The target was a DUF465 domain-containing protein from Mesorhizobium. Its binding site was a helical surface where arginines and glutamates lay among exposed hydrophobic side chains.

Target sequence: MQMARIRPIDPPPLLVWSELAAIDRLQGQREELIRRIKLLPPRSFRRVELEARLRLVTAQQLELQASIRDRR

Starting binder, a 92-residue minibinder: DLFTFMVIVSILIVIAFILKALKNPNLTPEEREELKALIDKLQEVDDMFDEIEDKPPGEVSEEELERFKKAFAELMRMKEELQKKIEESAAQ

Co-folded model of the target and the binder:
Amino acid sequence: MQMARIRPIDPPPLLVWSELAAIDRLQGQREELIRRIKLLPPRSFRRVELEARLRLVTAQQLELQASIRDRR
Amino acid sequence: DLFTFMVIVSILIVIAFILKALKNPNLTPEEREELKALIDKLQEVDDMFDEIEDKPPGEVSEEELERFKKAFAELMRMKEELQKKIEESAAQ
Repeated sequence: MQMARIRPIDPPPLLVWSELAAIDRLQGQREELIRRIKLLPPRSFRRVELEARLRLVTAQQLELQASIRDRR
Repeated sequence: DLFTFMVIVSILIVIAFILKALKNPNLTPEEREELKALIDKLQEVDDMFDEIEDKPPGEVSEEELERFKKAFAELMRMKEELQKKIEESAAQ
């Protein structure tokens, strides 16, 4: 007979949930950009532009992830 | 296409500016908020540009193109203003 009961950890605060949702949205943008880049010829102006957008979205995601990690 | 080329070059310039500004530890809080607004505006312009570029020629309405030109002009204005503010606060 087993009696052990463990309470789940409280969910994170609402602010953290909004930041996690933003990271998820940025990840979706990255995945779309990667897919589109793969379809374009190397050195096309359009591919260069999409690669720059990917770098920006990646920077935004990393900064947000670091901000959450550095809390506390 | 000369128009498309000019838009792409301008977007690249704005992205390069933003990436540099993100690395600048000396931005004021006001400049950081304006940088966030600039990033949001760039996303709007990118989305509109994607819609235009994904359509065959002739399927882009004159109204859709005019809306894009307005958004693109606003993006460039916001970038110039923020760049000026960053340069002015660095000179103090």

All structures and outcomes here were computed rather than measured, with effects on binding inferred from how favorable each predicted complex looked.

The starting binder used two helices. On helix 1, F5, I8, I11, L12, I15, I18 and L19 formed a hydrophobic stripe along the target's F45, V48, E49, A52, R53, R55 and L56. On helix 2, F49 and E53 rested against the target's R46, while D46 and D50 made salt bridges to target arginines. Each design carried one or more replacements in the binder and was compared with the running best, initially this starting sequence.

The first design, E53N, ranked lower. The binder's E53 had lain against the target's R46, whereas the shorter, neutral asparagine only grazed it. Losing both reach and a negative charge beside an arginine probably cost more than was recovered by new packing elsewhere, of the binder's I8 on target R46 and its I39 on target Q60. The starting sequence was kept.

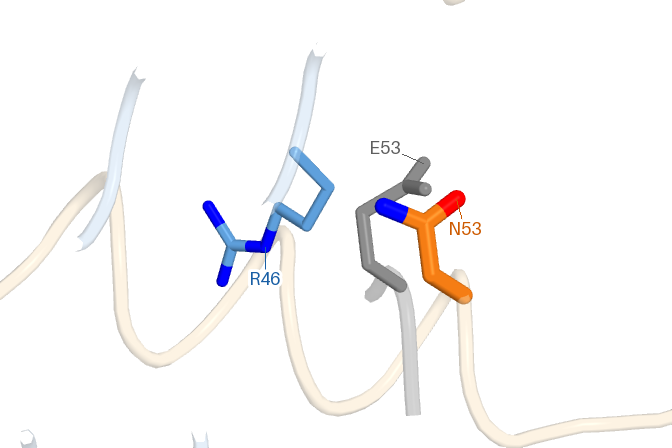
E53N beside the target's R46, with the old side chain in gray, the new one in orange and target residues in blue. These views use one predicted model apiece and draw its polar contacts as dashes; the text goes by what most predictions agree on, which may be fewer bonds.

With D46N, predicted affinity rose. The binder's D46 had packed against the target's R53 and formed a salt bridge with it, but had also sat close to the like-charged target E49. Asparagine, nearly the same shape but neutral, kept the packing and gave up both the attraction and the repulsion. Relief from that repulsion apparently outweighed the lost bridge, and this design became the running best.

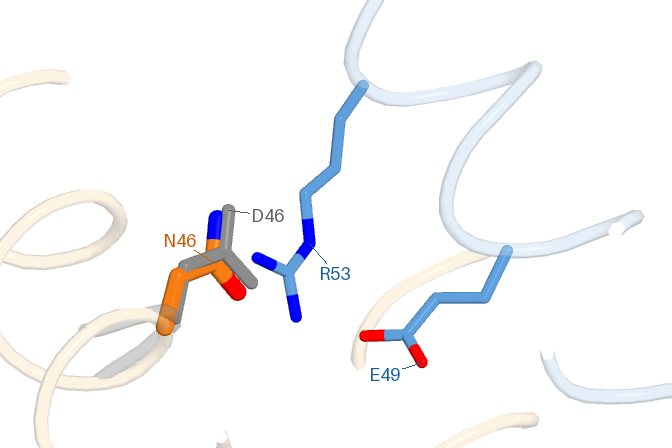
D46N with the target's E49 and R53.

F5Y was predicted to weaken binding greatly. The binder's F5 had packed on the target's F45, but the variant adopted a different pose, with Y5 just brushing the target's A59, far along the site. Tyrosine adds only a hydroxyl, which may have been poorly accommodated in a nonpolar contact between rings. Phenylalanine stayed.

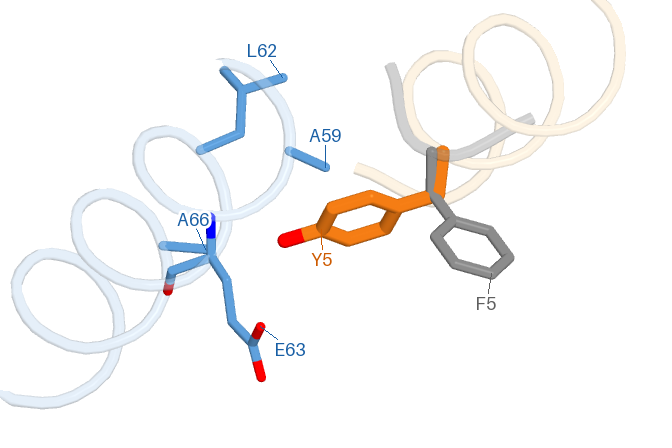
F5Y near the target's A59, L62, E63 and A66, with the old binder laid onto the new pose.

The pair L12M+L42V was expected to hurt. The binder's L12 had packed on the target's V48, and methionine extended this to target F45 and E49. At binder position 42, valine touched the target's L56 as lightly as leucine had. Elsewhere, the binder's I39 gained packing on target Q60, but its I11 lost target E49 and its D54 lost a salt bridge to target R36. Those losses may have outweighed the gains, although neither replacement could be blamed individually, and both were dropped.

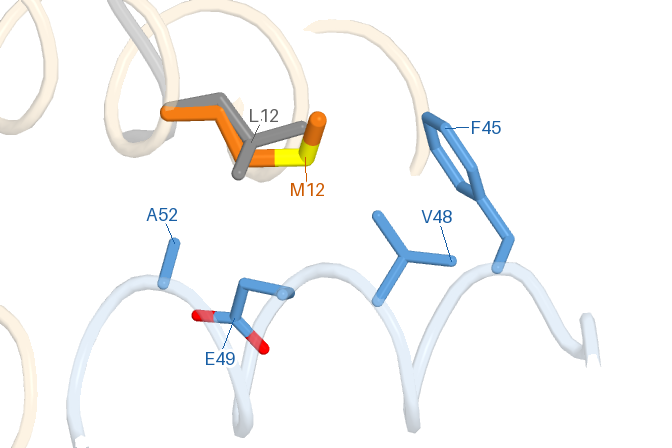
L12M among the target's F45, V48, E49 and A52.

Predicted affinity fell sharply with L22F. The binder's L22, on helix 1, had made only glancing contact with the target's L56, A59 and E63. Phenylalanine packed more closely on A59 and E63 but no longer touched L56. A rigid ring may have fitted this spot awkwardly, though the contacts did not explain so large a fall.

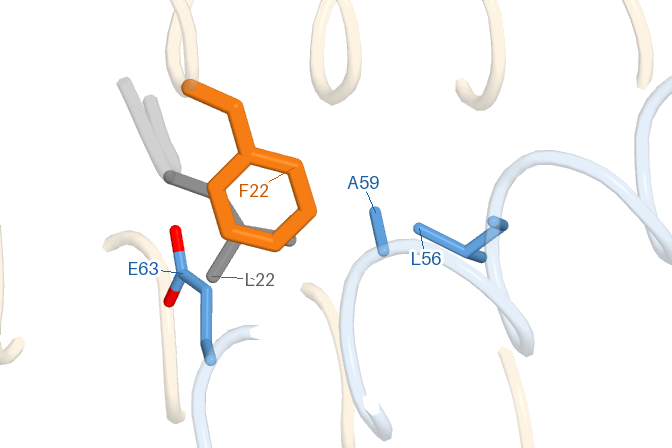
L22F with the target's L56, A59 and E63.

D54E ranked far lower. In the running best, the binder's D54 formed a salt bridge with the target's R36. Glutamate carried the same charge on a chain one methylene longer, yet it found no stable partner and the binder took a different pose. The bridge may have depended on the shorter reach of aspartate, which was retained.

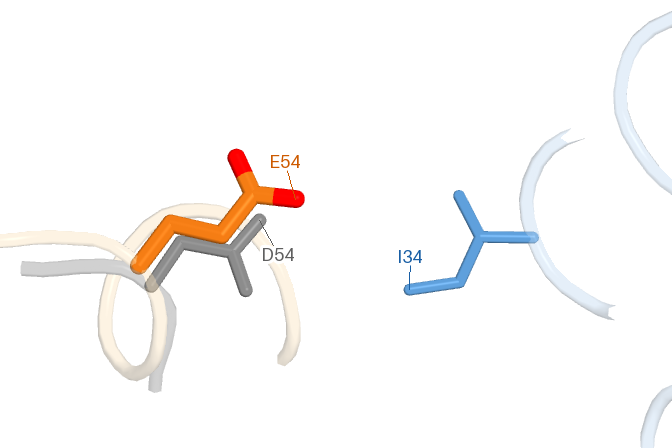
D54E and the target's I34, with the old binder laid onto the new pose.

R32M+D50F was predicted to be very harmful, and the binder could no longer be placed reliably on the target. Its R32 had made no consistent contact, whereas its D50 had formed salt bridges with the target's R36, R46 and R53. Replacing a carboxylate amid arginines with an uncharged ring was the likelier cause, but the paired change left a contribution from R32M possible.

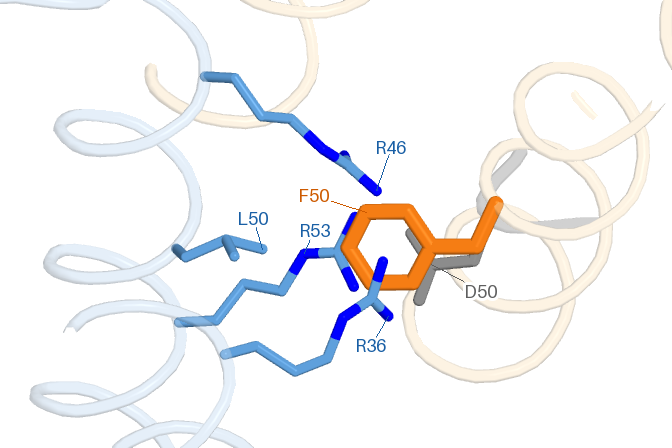
D50F with the target's R36, R46, L50 and R53, the variant laid onto the earlier design's pose.

L22R was expected to hurt badly. The light contacts of the binder's leucine with target L56, A59 and E63 gave way to a complex too uncertain to interpret. Arginine might in principle have paired with E63, but it also brought a bulky, charged group toward a partly nonpolar patch on an arginine-rich target, which may have been the stronger effect.

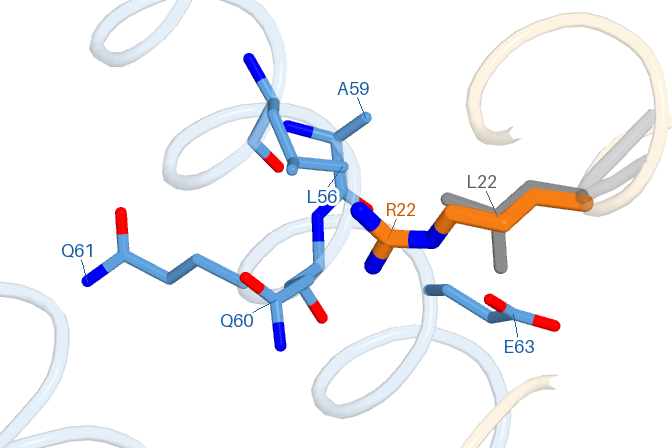
L22R near the target's L56, A59, Q60, Q61 and E63, the variant laid onto the earlier design's pose.

The combination L22I+R32I also ranked far lower, with no dependable binding arrangement. Isoleucine kept the size and hydrophobicity of the binder's L22 but branches closer to the backbone, which could have altered the fit near target L56 and A59. The binder's R32, though not a steady contact, might have mattered to its own helix. The two effects could not be separated.

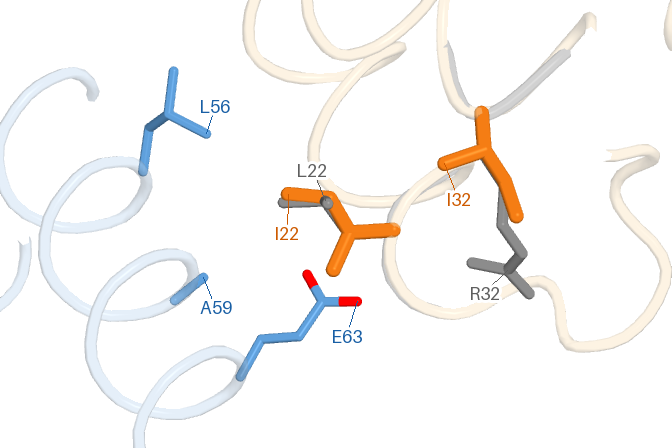
L22I+R32I, shown with the target's L56, A59 and E63, the variant laid onto the earlier design's pose.

For L22N, predicted affinity dropped steeply, and the binder's placement was again uncertain. Asparagine is small and polar, with little to offer the target's L56 and A59, which leucine had skimmed. The result suggested that even a lightly touching position could be sensitive to side-chain chemistry. Leucine remained in the running best.

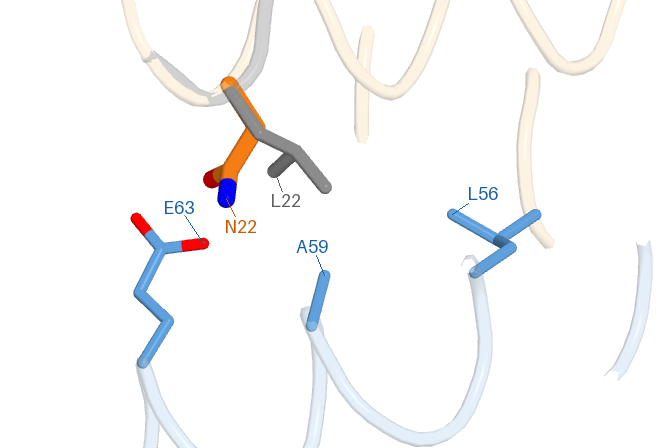
L22N with the target's L56, A59 and E63, the variant laid onto the earlier design's pose.

D50Y was predicted to weaken binding severely, leaving no trustworthy pose. Tyrosine can hydrogen-bond and stack against arginine, but it lacks the charge with which the binder's D50 had engaged target R36, R46 and R53, and it needs much more room. This replacement stood alone, so it showed that an aromatic residue at position 50 was enough to upset the modelled complex.

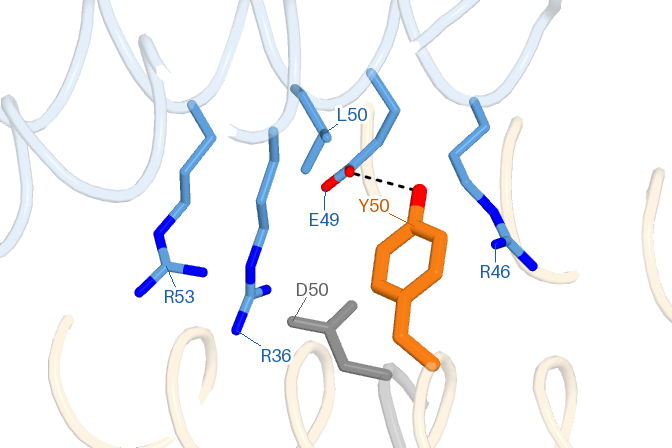
D50Y among the target's R36, R46, E49, L50 and R53.

I15W+Q43T ranked much lower, and no convincing complex emerged. The binder's I15 had sat in the middle of the hydrophobic stripe against target A52, R53 and L56, while its Q43 had only skirted target Q29 and Q60. Tryptophan was plausibly too large for so central a position, although the shorter, branched threonine could also have contributed.

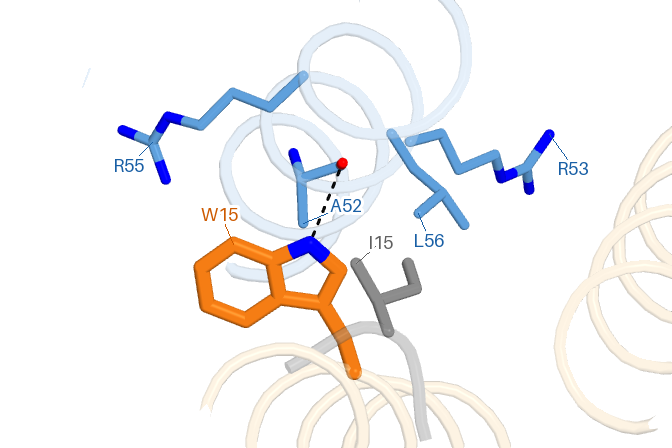
I15W with the target's A52, R53, R55 and L56.

A large loss of predicted affinity followed I15V+I39F, again without a well-defined pose. Valine removed a methyl group from the binder's contact with target A52, R53 and L56, and phenylalanine added bulk where the binder's I39 had scarcely reached target Q60. Either underfilling one spot or crowding the other could have been responsible. Both isoleucines were kept.

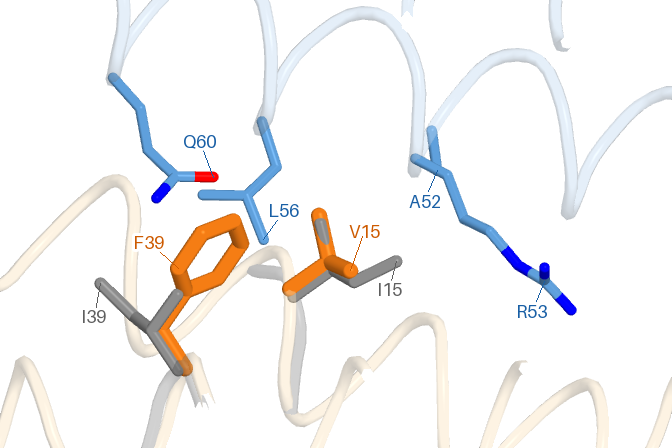
I15V+I39F with the target's A52, R53, L56 and Q60, the variant laid onto the earlier design's pose.

L19H was predicted to be strongly harmful. The binder's L19 had packed against the target's R55 and L56. In the variant the pose shifted, and histidine instead met target F45 and E49, hydrogen-bonding to the latter. The binder's F5 and I8 lost target F45, and its L12 lost target V48. The new hydrogen bond seemed poor compensation for moving the hydrophobic stripe out of register.

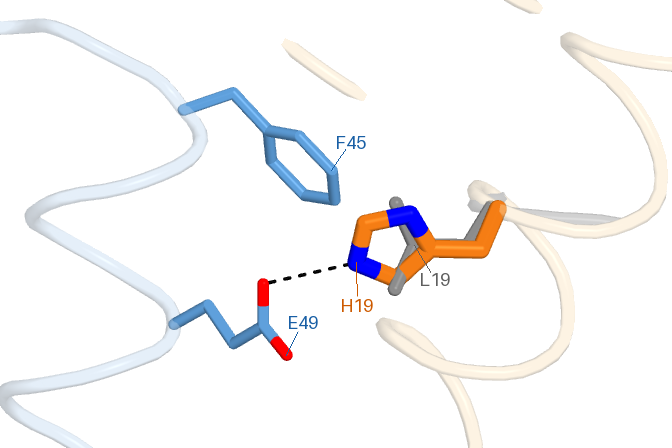
L19H beside the target's F45 and E49, with the old binder laid onto the new pose.

L19D ranked lower, though less drastically. Aspartate might have been attracted to the target's R55, but it made no lasting contact, and the leucine's packing on target R55 and L56 disappeared. The binder's D50 also lost its bridge to target R36. Together with the histidine result, this suggested that position 19 needed a nonpolar surface, even beside an arginine.

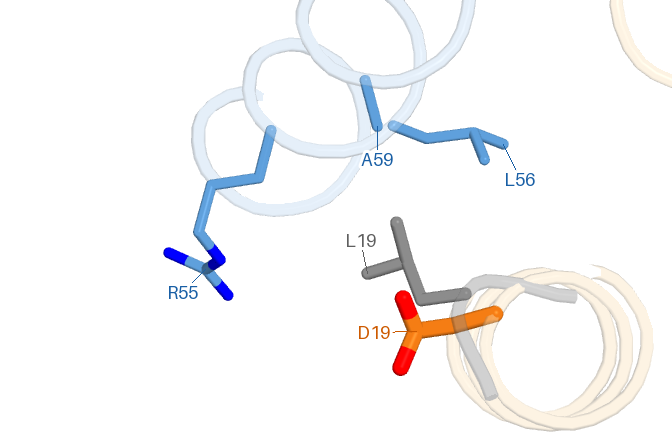
L19D near the target's R55, L56 and A59.

F49E was predicted to strengthen binding. The binder's F49 had packed on the target's R46 and E49. Glutamate kept the packing on R46 and added salt bridges to target R46 and R53, at the price of sitting near the target's own E49. Polar partners for the arginines appeared to be worth more than the ring, despite the nearby like charge. This design became the running best, carrying D46N+F49E.

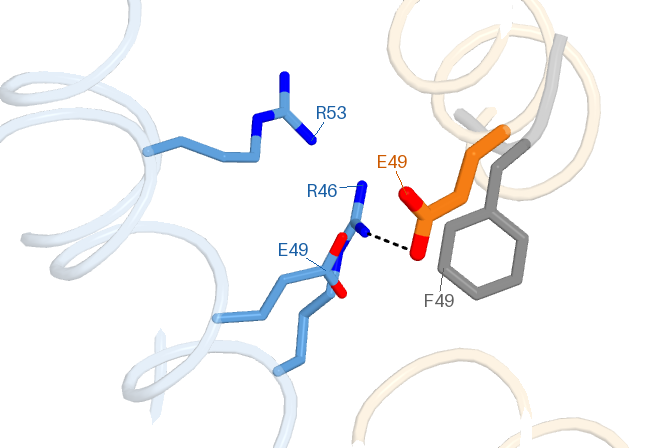
F49E with the target's R46, E49 and R53.

L22M+N46E ranked higher. Where the binder's L22 had only brushed the target, the flexible, unbranched methionine packed on target A59 and Q60. At binder position 46, glutamate kept the packing on target R53 and restored a salt bridge to it, without the close approach to target E49 seen for the original aspartate. Its extra length probably placed the charge better. Neither replacement was tested alone, so the credit stayed with the pair, and both entered the running best.

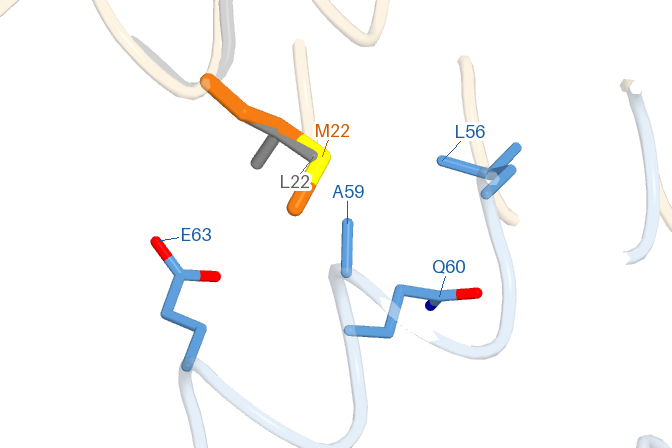
L22M with the target's L56, A59, Q60 and E63.

E49Q, in the binder, was predicted to be harmless but no improvement. Glutamine exchanged the salt bridges to target R46 and R53 for hydrogen bonds, and turned the repulsion from target E49 into a hydrogen bond as well. These changes seemed to cancel, implying that the position needed polar contacts more than a formal charge. The running best kept its glutamate.

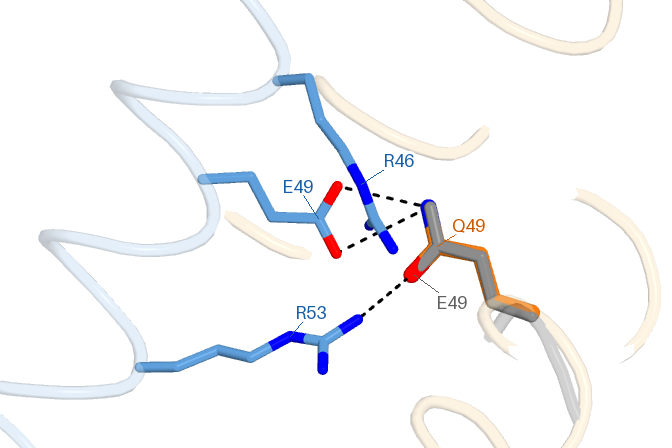
The binder's E49Q with the target's R46, E49 and R53.

With E53D, predicted affinity was essentially unchanged. In the running best, the binder's E53 both packed against the target's R46 and formed a salt bridge with it. Aspartate lost the packing but kept the bridge. Set beside the lower rank of the similarly sized asparagine, albeit in an earlier background, this suggested that charge mattered more than length here. The replacement was not carried forward.

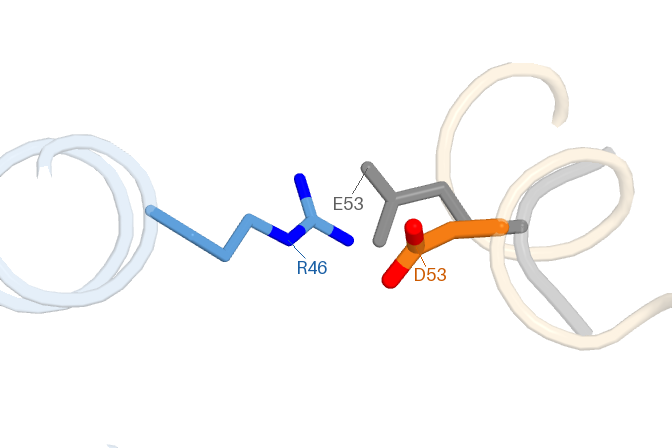
E53D beside the target's R46.

The best design overall was therefore the one obtained with L22M+N46E, which differed from the start by L22M+D46E+F49E. It ranked far higher than the starting binder, and its interface was predicted with confidence.

Final sequence: DLFTFMVIVSILIVIAFILKAMKNPNLTPEEREELKALIDKLQEVEDMEDEIEDKPPGEVSEEELERFKKAFAELMRMKEELQKKIEESAAQ

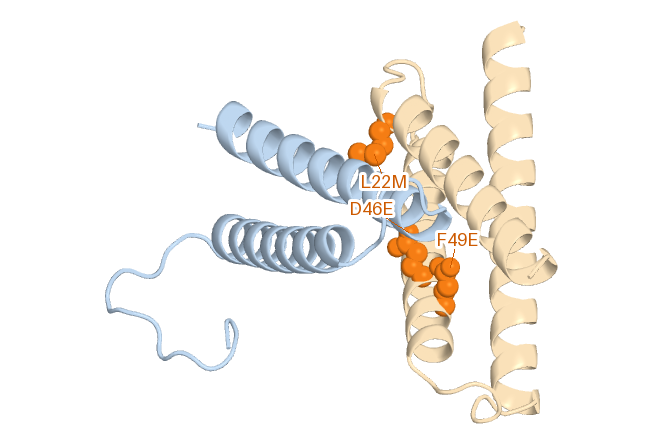
The whole final complex, with the target in pale blue, the binder in pale orange and the side chains that differ from the start as orange spheres.

Taken together, the predictions favored a hydrophobic helix alongside a largely acidic one. On binder helix 1, F5 and I8 covered target F45, I8 and I11 lay against target E49, and L12 met target V48. The binder's I15, I18 and L19 continued the stripe over target A52, R53, R55 and L56. Phenylalanine was preferred to tyrosine at binder position 5, and leucine to histidine or aspartate at 19, while both designs that resized I15 fared badly, each with a second replacement. Position 22, facing target A59 and Q60, suited leucine or methionine, the latter tested only together with E46.

On binder helix 2, the predictions favored side chains that met the target's R36, R46 and R53 while limiting repulsion from its E49. That meant aspartate at 50, glutamate or asparagine rather than aspartate at 46, glutamate or glutamine at 49, and either acid at 53. The changes to avoid were aromatic rings at binder position 50, loss of charge at 53, lengthening of D54, a ring at 22, and polar groups at 5, 19 or 22 in the hydrophobic stripe.